The target is a SnoaL-like domain-containing protein from Pseudomonadota: MNPPHHFPTPEDAERAFYDALSAGDTDALMAIWAEDEDVVCVHPTGVQLMGSDPIRESWRSIFASARLRVTPEPVAHWQGMLLSIHHLVETLFVGDDPAPHGPLHVTHVYSRGAHGWRLVSRHASAAGEQAETAEPAASHTLH

The starting design is a 64-residue minibinder: SAERRARLQALALILDLVGPVPPEEAYRIERTVAKENGLTPDERAEFEPVVDEKLEEQRRRRAR

Backbone model:
């Protein structure tokens, strides 16, 4: 039996990620990230965080000030022997406010190491600003 | 104070996390965060410049 930080499948790591977000648990969240200087987290405004320390500090600061609820919906995935790429749509709620934020287009890249699957990259972006806000070009029926 | 700076930074990061949003939504987030932290009216007023700066960044990106 591996320690709590061993994720046998990339789906296990993904589940743990969203559980940690919902719990506001910085230590649990950072346990999912690979211990690699090249780990990266990009927030939807384009703020890029490189390495475990900046990523931890960003999430710690957020969790200290607001409770988050995140509803991920898987859209697609690609899985090789050592990498798993997950595409999701996230809906985000802040505190007790029932108004949703998003949708956010999220890519997670997981890497398999000696101790199971770990998150190496999270990239979140807003659905294209022009596609979502442009009238009437945002229509799915237009070509 | 260090506490003041930390809470302003947290709001900025929460606004980065949710992405570009309409002004009404940004101000709703600001009010929610202030409530979560039990801020006084004076402390809440300090949040407004942070929201305004994020909205201005959003406008500048669209204008390009």
């Amino acid at each position: 039996m591996n320690p709590p930080h061993h994720f046998p499948t990339p789906e296990d790591a993904e589940r743990a990620f969203y559980d940690a977000l919902s719990a506001g648990d910085t230590d649990a969240l950072m346990a999912i990230w690979a211990e690699d200087e090249d780990v990266v987290c990009v927030h939807p405004t384009g703020v890029q965080l490189m390495g475990s320390d900046p990523i931890r500090e960003s999430w710690r600061s957020i969790f200290a000030s607001a409770r988050l609820r995140v509803t991920p919906e898987p859209v697609a995935h690609w899985q090789g022997m050592l990498l798993s790429i997950h595409h999701l749509v996230e809906t985000l709620f802040v505190g007790d406010d029932p108004a949703p934020h998003g949708p956010l287009h999220v890519t997670h890249v997981y890497s398999r190491g000696a101790h199971g699957w770990r998150l190496v990259s999270r990239h979140a972006s807003a659905a294209g600003e022009q596609a979502e806000t442009a009238e009437p070009a945002a229509s799915h029926t237009l070509h | 104070s260090a506490e003041r700076r930390a809470r302003l930074q947290a709001l900025a990061l929460i606004l980065d996390l949710v992405g570009p949003v309409p002004p009404e939504e940004a101000y709703r987030i600001e009010r929610t965060v202030a409530k979560e932290n039990g801020l006084t009216p004076d402390e809440r007023a300090e949040f407004e410049p942070v929201v305004d700066e994020k909205l201005e960044e959003q406008r500048r990106r669209r204008a390009r």

Binder helix 1 lies against a hydrophobic patch formed by target Trp59, Ile62, Leu68 and Leu92, with Thr45 and Ser58 at its margin. Binder helix 2 runs beside target Val94 and a loop bearing Asp96, Asp97 and His101. All structures and changes in binding come from computation, not laboratory measurement. Each mutant is made from and compared with the reference, the best design so far.

## Mutant 1: L13Q

Binder Leu13, in helix 1, rests against target Ser58 and Ile62. With L13Q, predicted binding is improved. Glutamine keeps both contacts and adds a hydrogen bond to Ser58, so an amide probably suits this partly polar margin better. The mutant becomes the reference.

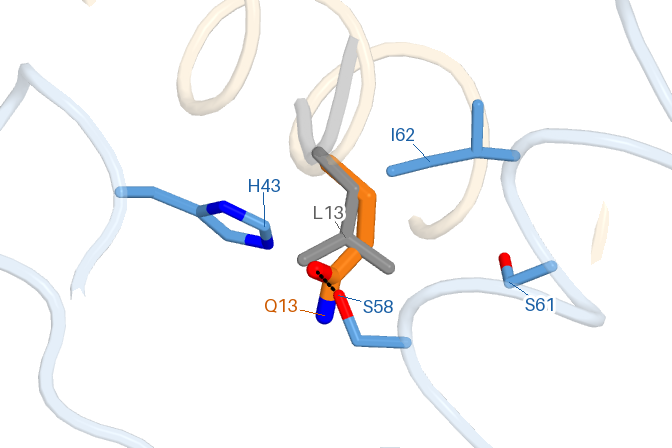
L13Q beside target Ser58, Ser61 and Ile62, with the old side chain gray, the new one orange and target residues blue. Here and below, any dashes link polar atoms that lie close in one sampled model; some don't hold up in repeat predictions, and the text doesn't count them.

## Mutant 2: D16E and E36K

Binder Asp16 hydrogen-bonds to target Thr45 and touches His43 and Val47, while binder Glu36 meets target Gly95 near the like-charged Asp96. The mutant is predicted to bind far worse and has no reliable placement. Lysine should relieve the charge repulsion, so the longer acid at position 16 may be responsible, but the effects are not separated.

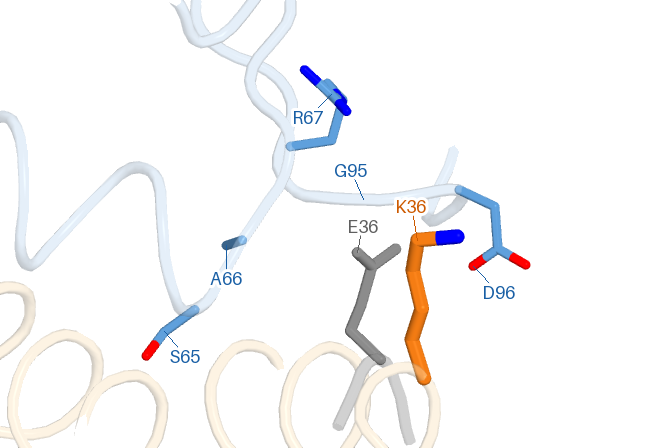
E36K laid onto the reference pose, near target Arg67, Gly95 and Asp96.

## Mutant 3: Q13F and V33H

These mutations replace binder Gln13, which hydrogen-bonds to target Ser58, and binder Val33, which grazes target Ser65. Together they are expected to reduce affinity sharply. No dependable complex emerges. Phenylalanine cannot keep the hydrogen bond and histidine may crowd helix 2, so either could contribute.

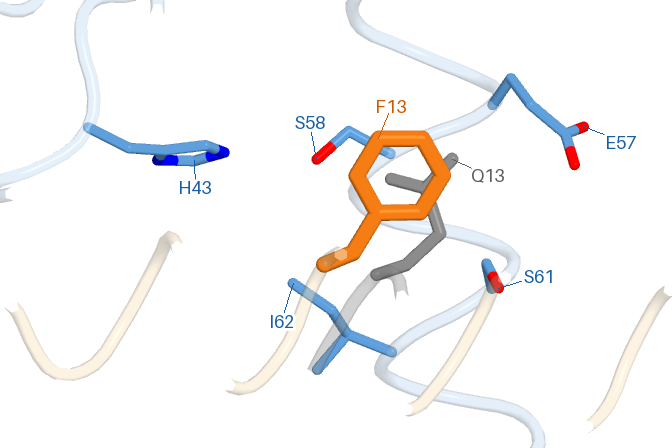
Q13F with target Ser58, Ser61 and Ile62.

## Mutant 4: A10V and D16N

A10V enlarges a helix 1 residue that brushes target Ser61 and Ser65, and D16N neutralizes the partner of target Thr45. Predicted binding is greatly reduced, leaving the binder's position uncertain. The aspartate's charge may matter, or the branched valine may fit the helix poorly.

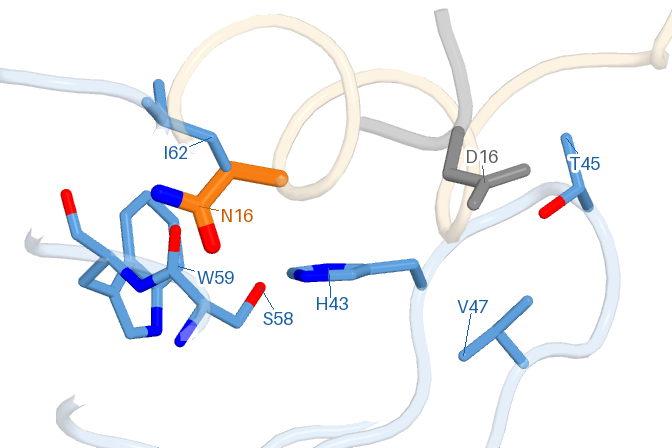
D16N laid onto the reference pose, near target His43, Thr45 and Val47.

## Mutant 5: I14V and D16V

Valine replaces both binder Ile14, which lies against target Ile62 and Ser65, and binder Asp16, beside target Thr45. The pair is expected to hurt badly. The binding mode is unresolved, but plausible costs are thinner packing at position 14 and the loss of side-chain hydrogen bonding at 16.

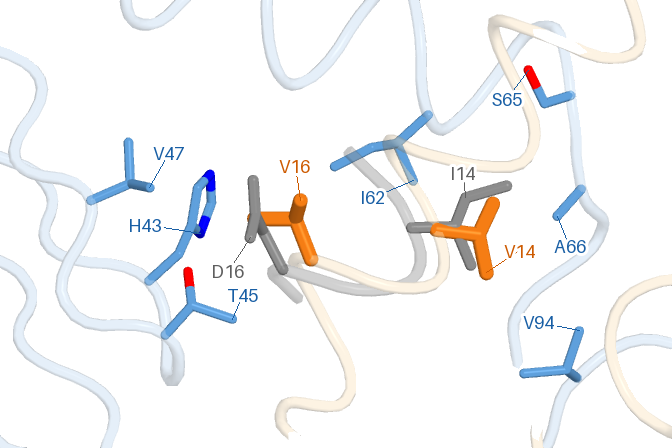
I14V and D16V with target Thr45, Val47, Ile62 and Ser65.

## Mutant 6: T32V

Binder Thr32, in helix 2, contacts target Val94, and T32V swaps its hydroxyl for a methyl group. This mutant is predicted to bind worse. Valine retains Val94 and also meets target Asp97, where a nonpolar group is probably a poorer neighbor for the carboxylate.

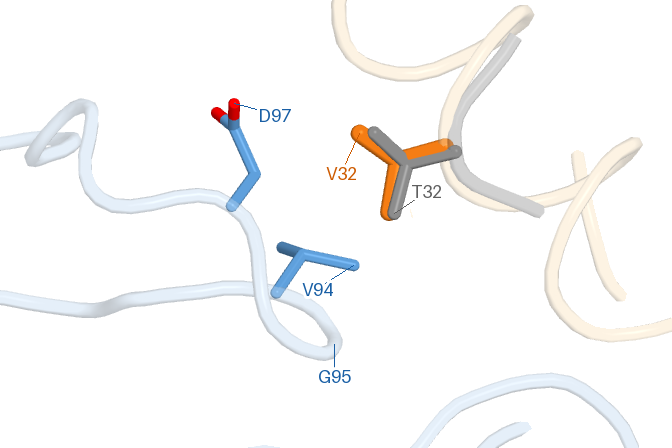
T32V with target Val94, Gly95 and Asp97.

## Mutant 7: L17F and E25D

Binder Leu17 sits among target Trp59, Ile62, Leu68 and Leu92, and binder Glu25 hydrogen-bonds to target His101. Predicted binding falls steeply. Phe17 keeps the leucine's partners and adds target His43, while Asp25 still touches His101 but loses the hydrogen bond. The ring may be too bulky, the acid too short, or both.

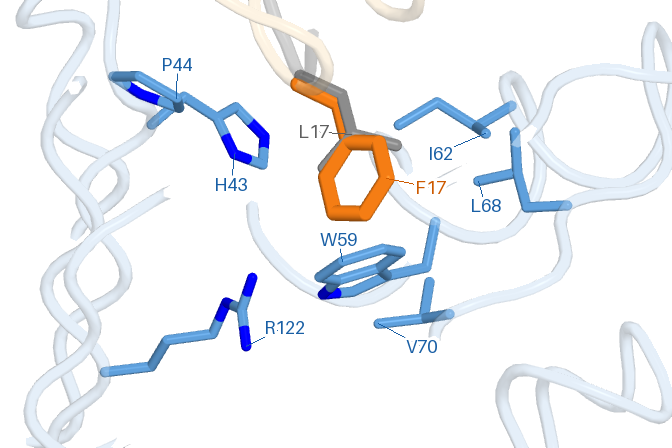
L17F among target His43, Trp59, Ile62 and Leu68.

## Mutant 8: L17K and K35H

L17K alters the same leucine in the hydrophobic patch, and K35H replaces a helix 2 lysine that forms a salt bridge with target Asp96. A large loss of affinity is expected, and the binder cannot be placed with confidence. Burying a charge is probably costly, and giving up the salt bridge may add to the penalty.

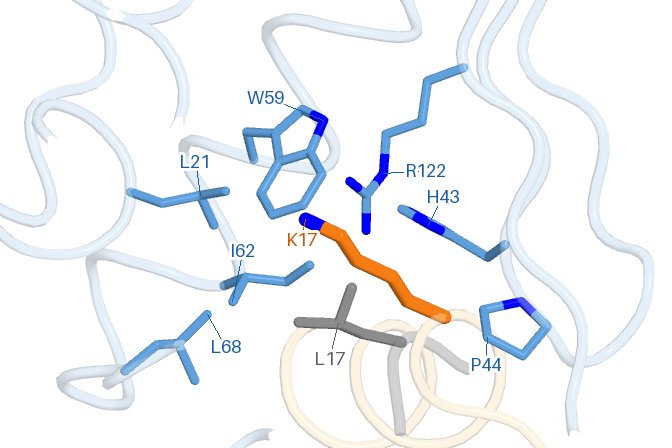
L17K laid onto the reference pose, among target Trp59, Ile62 and Leu68.

## Mutant 9: V33Y and E36T

Both mutations fall in binder helix 2, where Val33 just reaches target Ser65 and Glu36 adjoins target Gly95 and Asp96. The mutant is predicted to bind much worse. With no trustworthy pose, contacts cannot explain this, although tyrosine may be too large for the space.

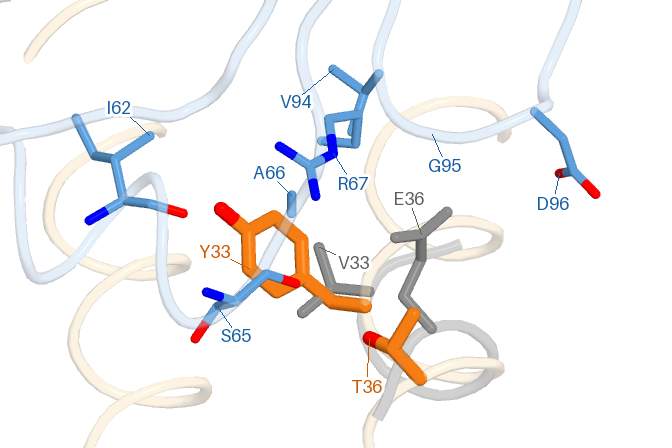
V33Y and E36T laid onto the reference pose, near target Ser65, Gly95 and Asp96.

## Mutant 10: V18Y

Binder Val18, in helix 1, fits against target Leu92 and His101. V18Y alone is expected to reduce affinity severely. No well-defined complex results, suggesting that this spot has room for a small aliphatic group but not a phenol ring.

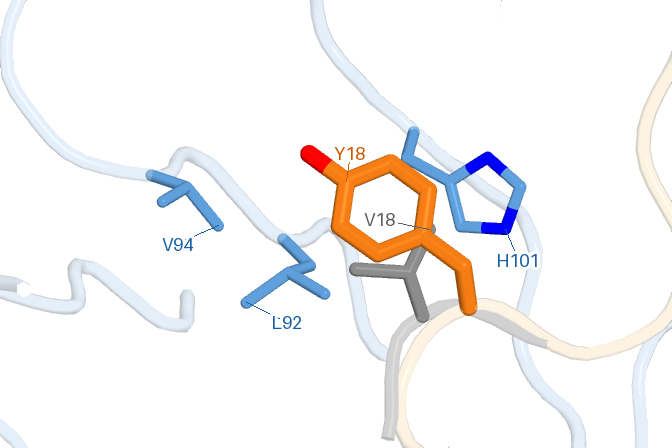
V18Y with target Leu92, Val94 and His101.

## Mutant 11: R28Y

Binder Arg28, in helix 2, lies along target Asp97 and forms a salt bridge with it. With R28Y, predicted binding is strongly reduced and the pose becomes unreliable. Tyrosine has no positive charge, so the ion pair likely helps hold this helix against the acidic loop.

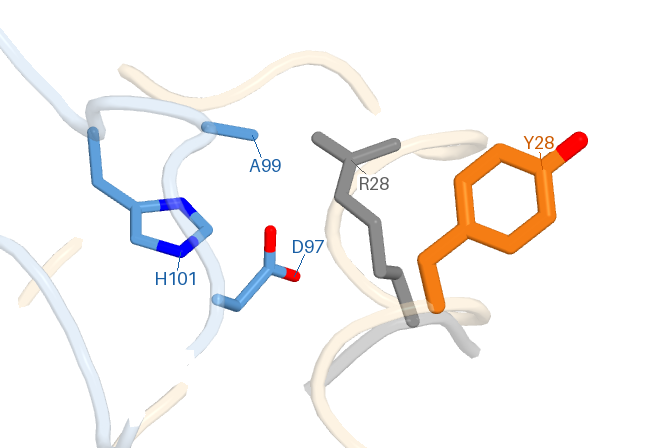
R28Y laid onto the reference pose, near target Asp97, Ala99 and His101.

## Mutant 12: Q9E and N37H

In the reference, still mutant 1, binder Gln9 skims target Ser61 and binder Asn37 hydrogen-bonds to the backbone of target Ser65. The two mutations are expected to enhance affinity, and both are carried forward. His37 bonds to the backbones of both Ala64 and Ser65, while Glu9 stays peripheral.

Helix 1 also shifts its contacts. Binder Ala10 settles against target Ala64 and Ser65, and Gln13 against Ser61, whereas binder Ile14, Leu17 and Val18 lose target Ile62, Leu68 and Leu92, respectively. The extra hydrogen bond may help, but neither mutation can be credited alone.

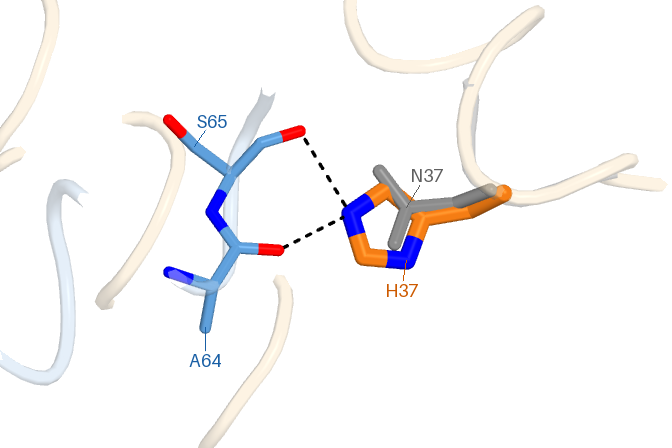
N37H with target Ala64 and Ser65.

## Mutant 13: P20T and E25L

Binder Pro20, in the loop after helix 1, touches target Pro44, Thr45 and Ala126, and binder Glu25 hydrogen-bonds to target His101. This combination is predicted to bind far worse and has no settled position. Threonine may loosen the loop, and leucine cannot supply the hydrogen bond.

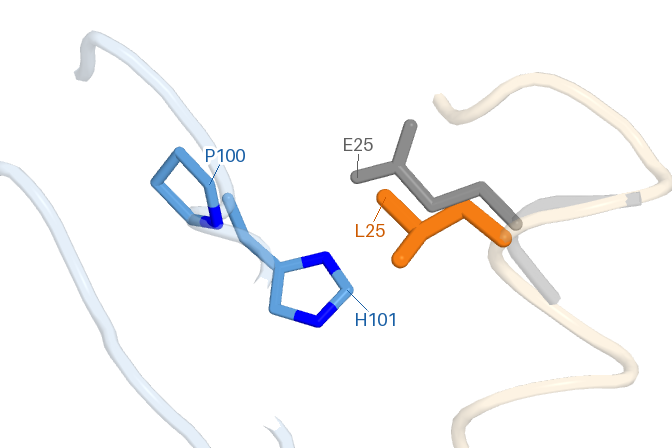
E25L laid onto the reference pose, near target Pro100 and His101.

## Mutant 14: T32V

T32V recurs, now in mutant 12, where binder Thr32 still contacts target Val94. Here it is expected to hurt greatly. Valine again adds target Asp97, while binder Leu17 regains target Leu68 and binder Ala10 loses target Ala64. The repeat supports a preference for a hydroxyl near the acidic loop, though the contacts do not clearly explain the larger penalty.

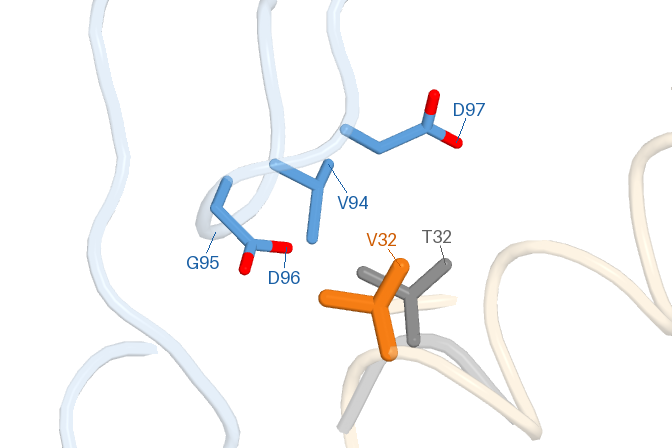
T32V with target Val94, Asp96 and Asp97.

## Mutant 15: D16S and E36Q

Two binder acids become neutral: Asp16, which engages target His43 and Thr45, and Glu36, now against target Ala66 and still near Asp96. Predicted binding drops markedly, with no credible pose. Serine may be too short to reach Thr45, although a cost from E36Q cannot be excluded.

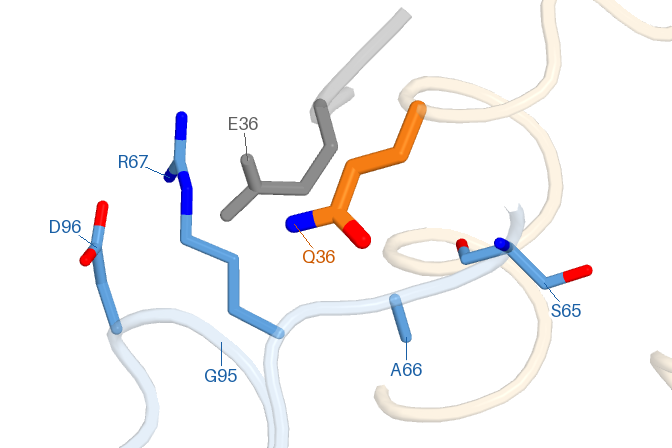
E36Q with target Ala66, Arg67 and Asp96.

## Mutant 16: H37N and P49E

H37N reverts the binder histidine bonded to the backbones of target Ala64 and Ser65, and P49E changes a helix 3 residue with no persistent target contact. The mutant is predicted to bind better and becomes the reference.

Asn37 bonds only to Ser65, and Glu49 also lacks a stable partner on the target. Binder Leu11, Gln58 and Arg61 gain contacts with target Ser65, Thr45 and Gly46, respectively. Binder Ala10 loses target Ala64 and Ser65, and Gln13 loses its hydrogen bond to target Ser58. Removing proline may regularize helix 3 and bring it toward the target, but the two mutations are not tested separately.

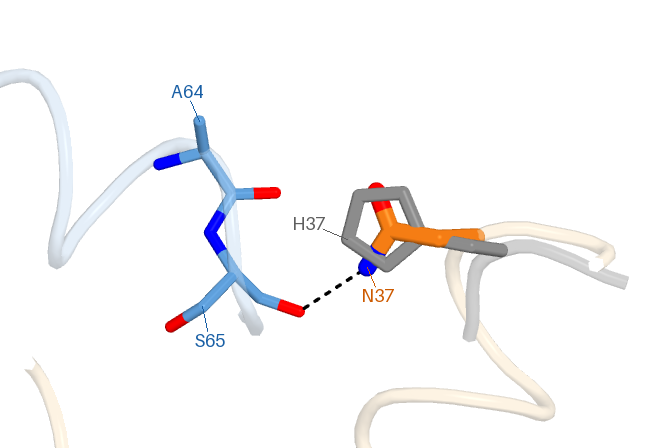
H37N with target Ala64 and Ser65.

## Mutant 17: T32S

T32S keeps the hydroxyl but removes the methyl group of binder Thr32, which leans on target Val94. Predicted binding is reduced, and the reference stands. Serine scarcely reaches Val94. Taken with the valine mutants, this suggests that threonine supplies both packing and polarity.

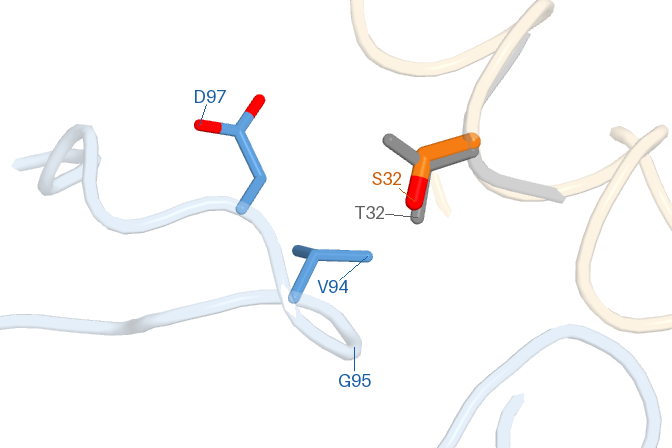
T32S with target Val94, Gly95 and Asp97.

## Final design and target preferences

The best design is mutant 16, which carries Q9E, L13Q and P49E and is predicted to bind far better than the start, with a confidently modelled interface: SAERRARLEALAQILDLVGPVPPEEAYRIERTVAKENGLTPDERAEFEEVVDEKLEEQRRRRAR

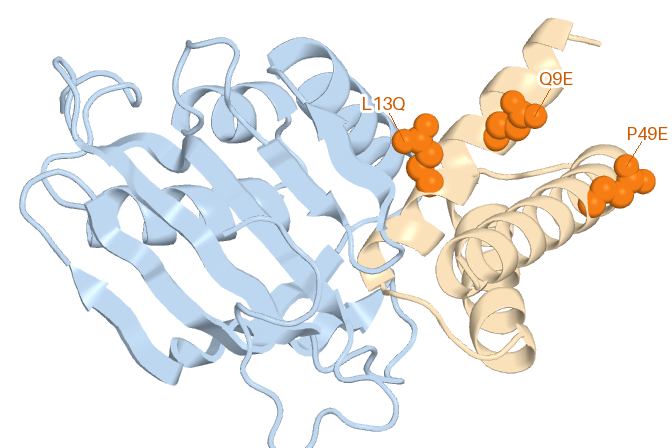
The final complex, with the target pale blue, the binder pale orange and side chains that differ from the start as orange spheres.

The predictions favor a compact aliphatic center, with binder Leu17 against target Trp59, Ile62 and Leu92, flanked by Ile14 and Val18. At the margin they prefer glutamine to leucine at position 13, although its hydrogen bond does not persist. Along the target's Val94 to His101 stretch, they favor a positive Arg28 facing Asp97 and threonine at position 32 facing Val94.

Evidence from paired mutations more tentatively favors keeping binder Asp16 for target Thr45, Glu25 for His101, Lys35 for Asp96 and Pro20 for Pro44. Either asparagine or histidine at position 37 can engage the target backbone, and removing the proline from helix 3 may extend the interface.

The predictions argue most directly against tyrosine at position 18 or 28 and valine or serine at 32. Bulk or charge at 17, rings at 33 and replacements of Asp16 or Glu36 also accompany large predicted losses, though always alongside a second mutation.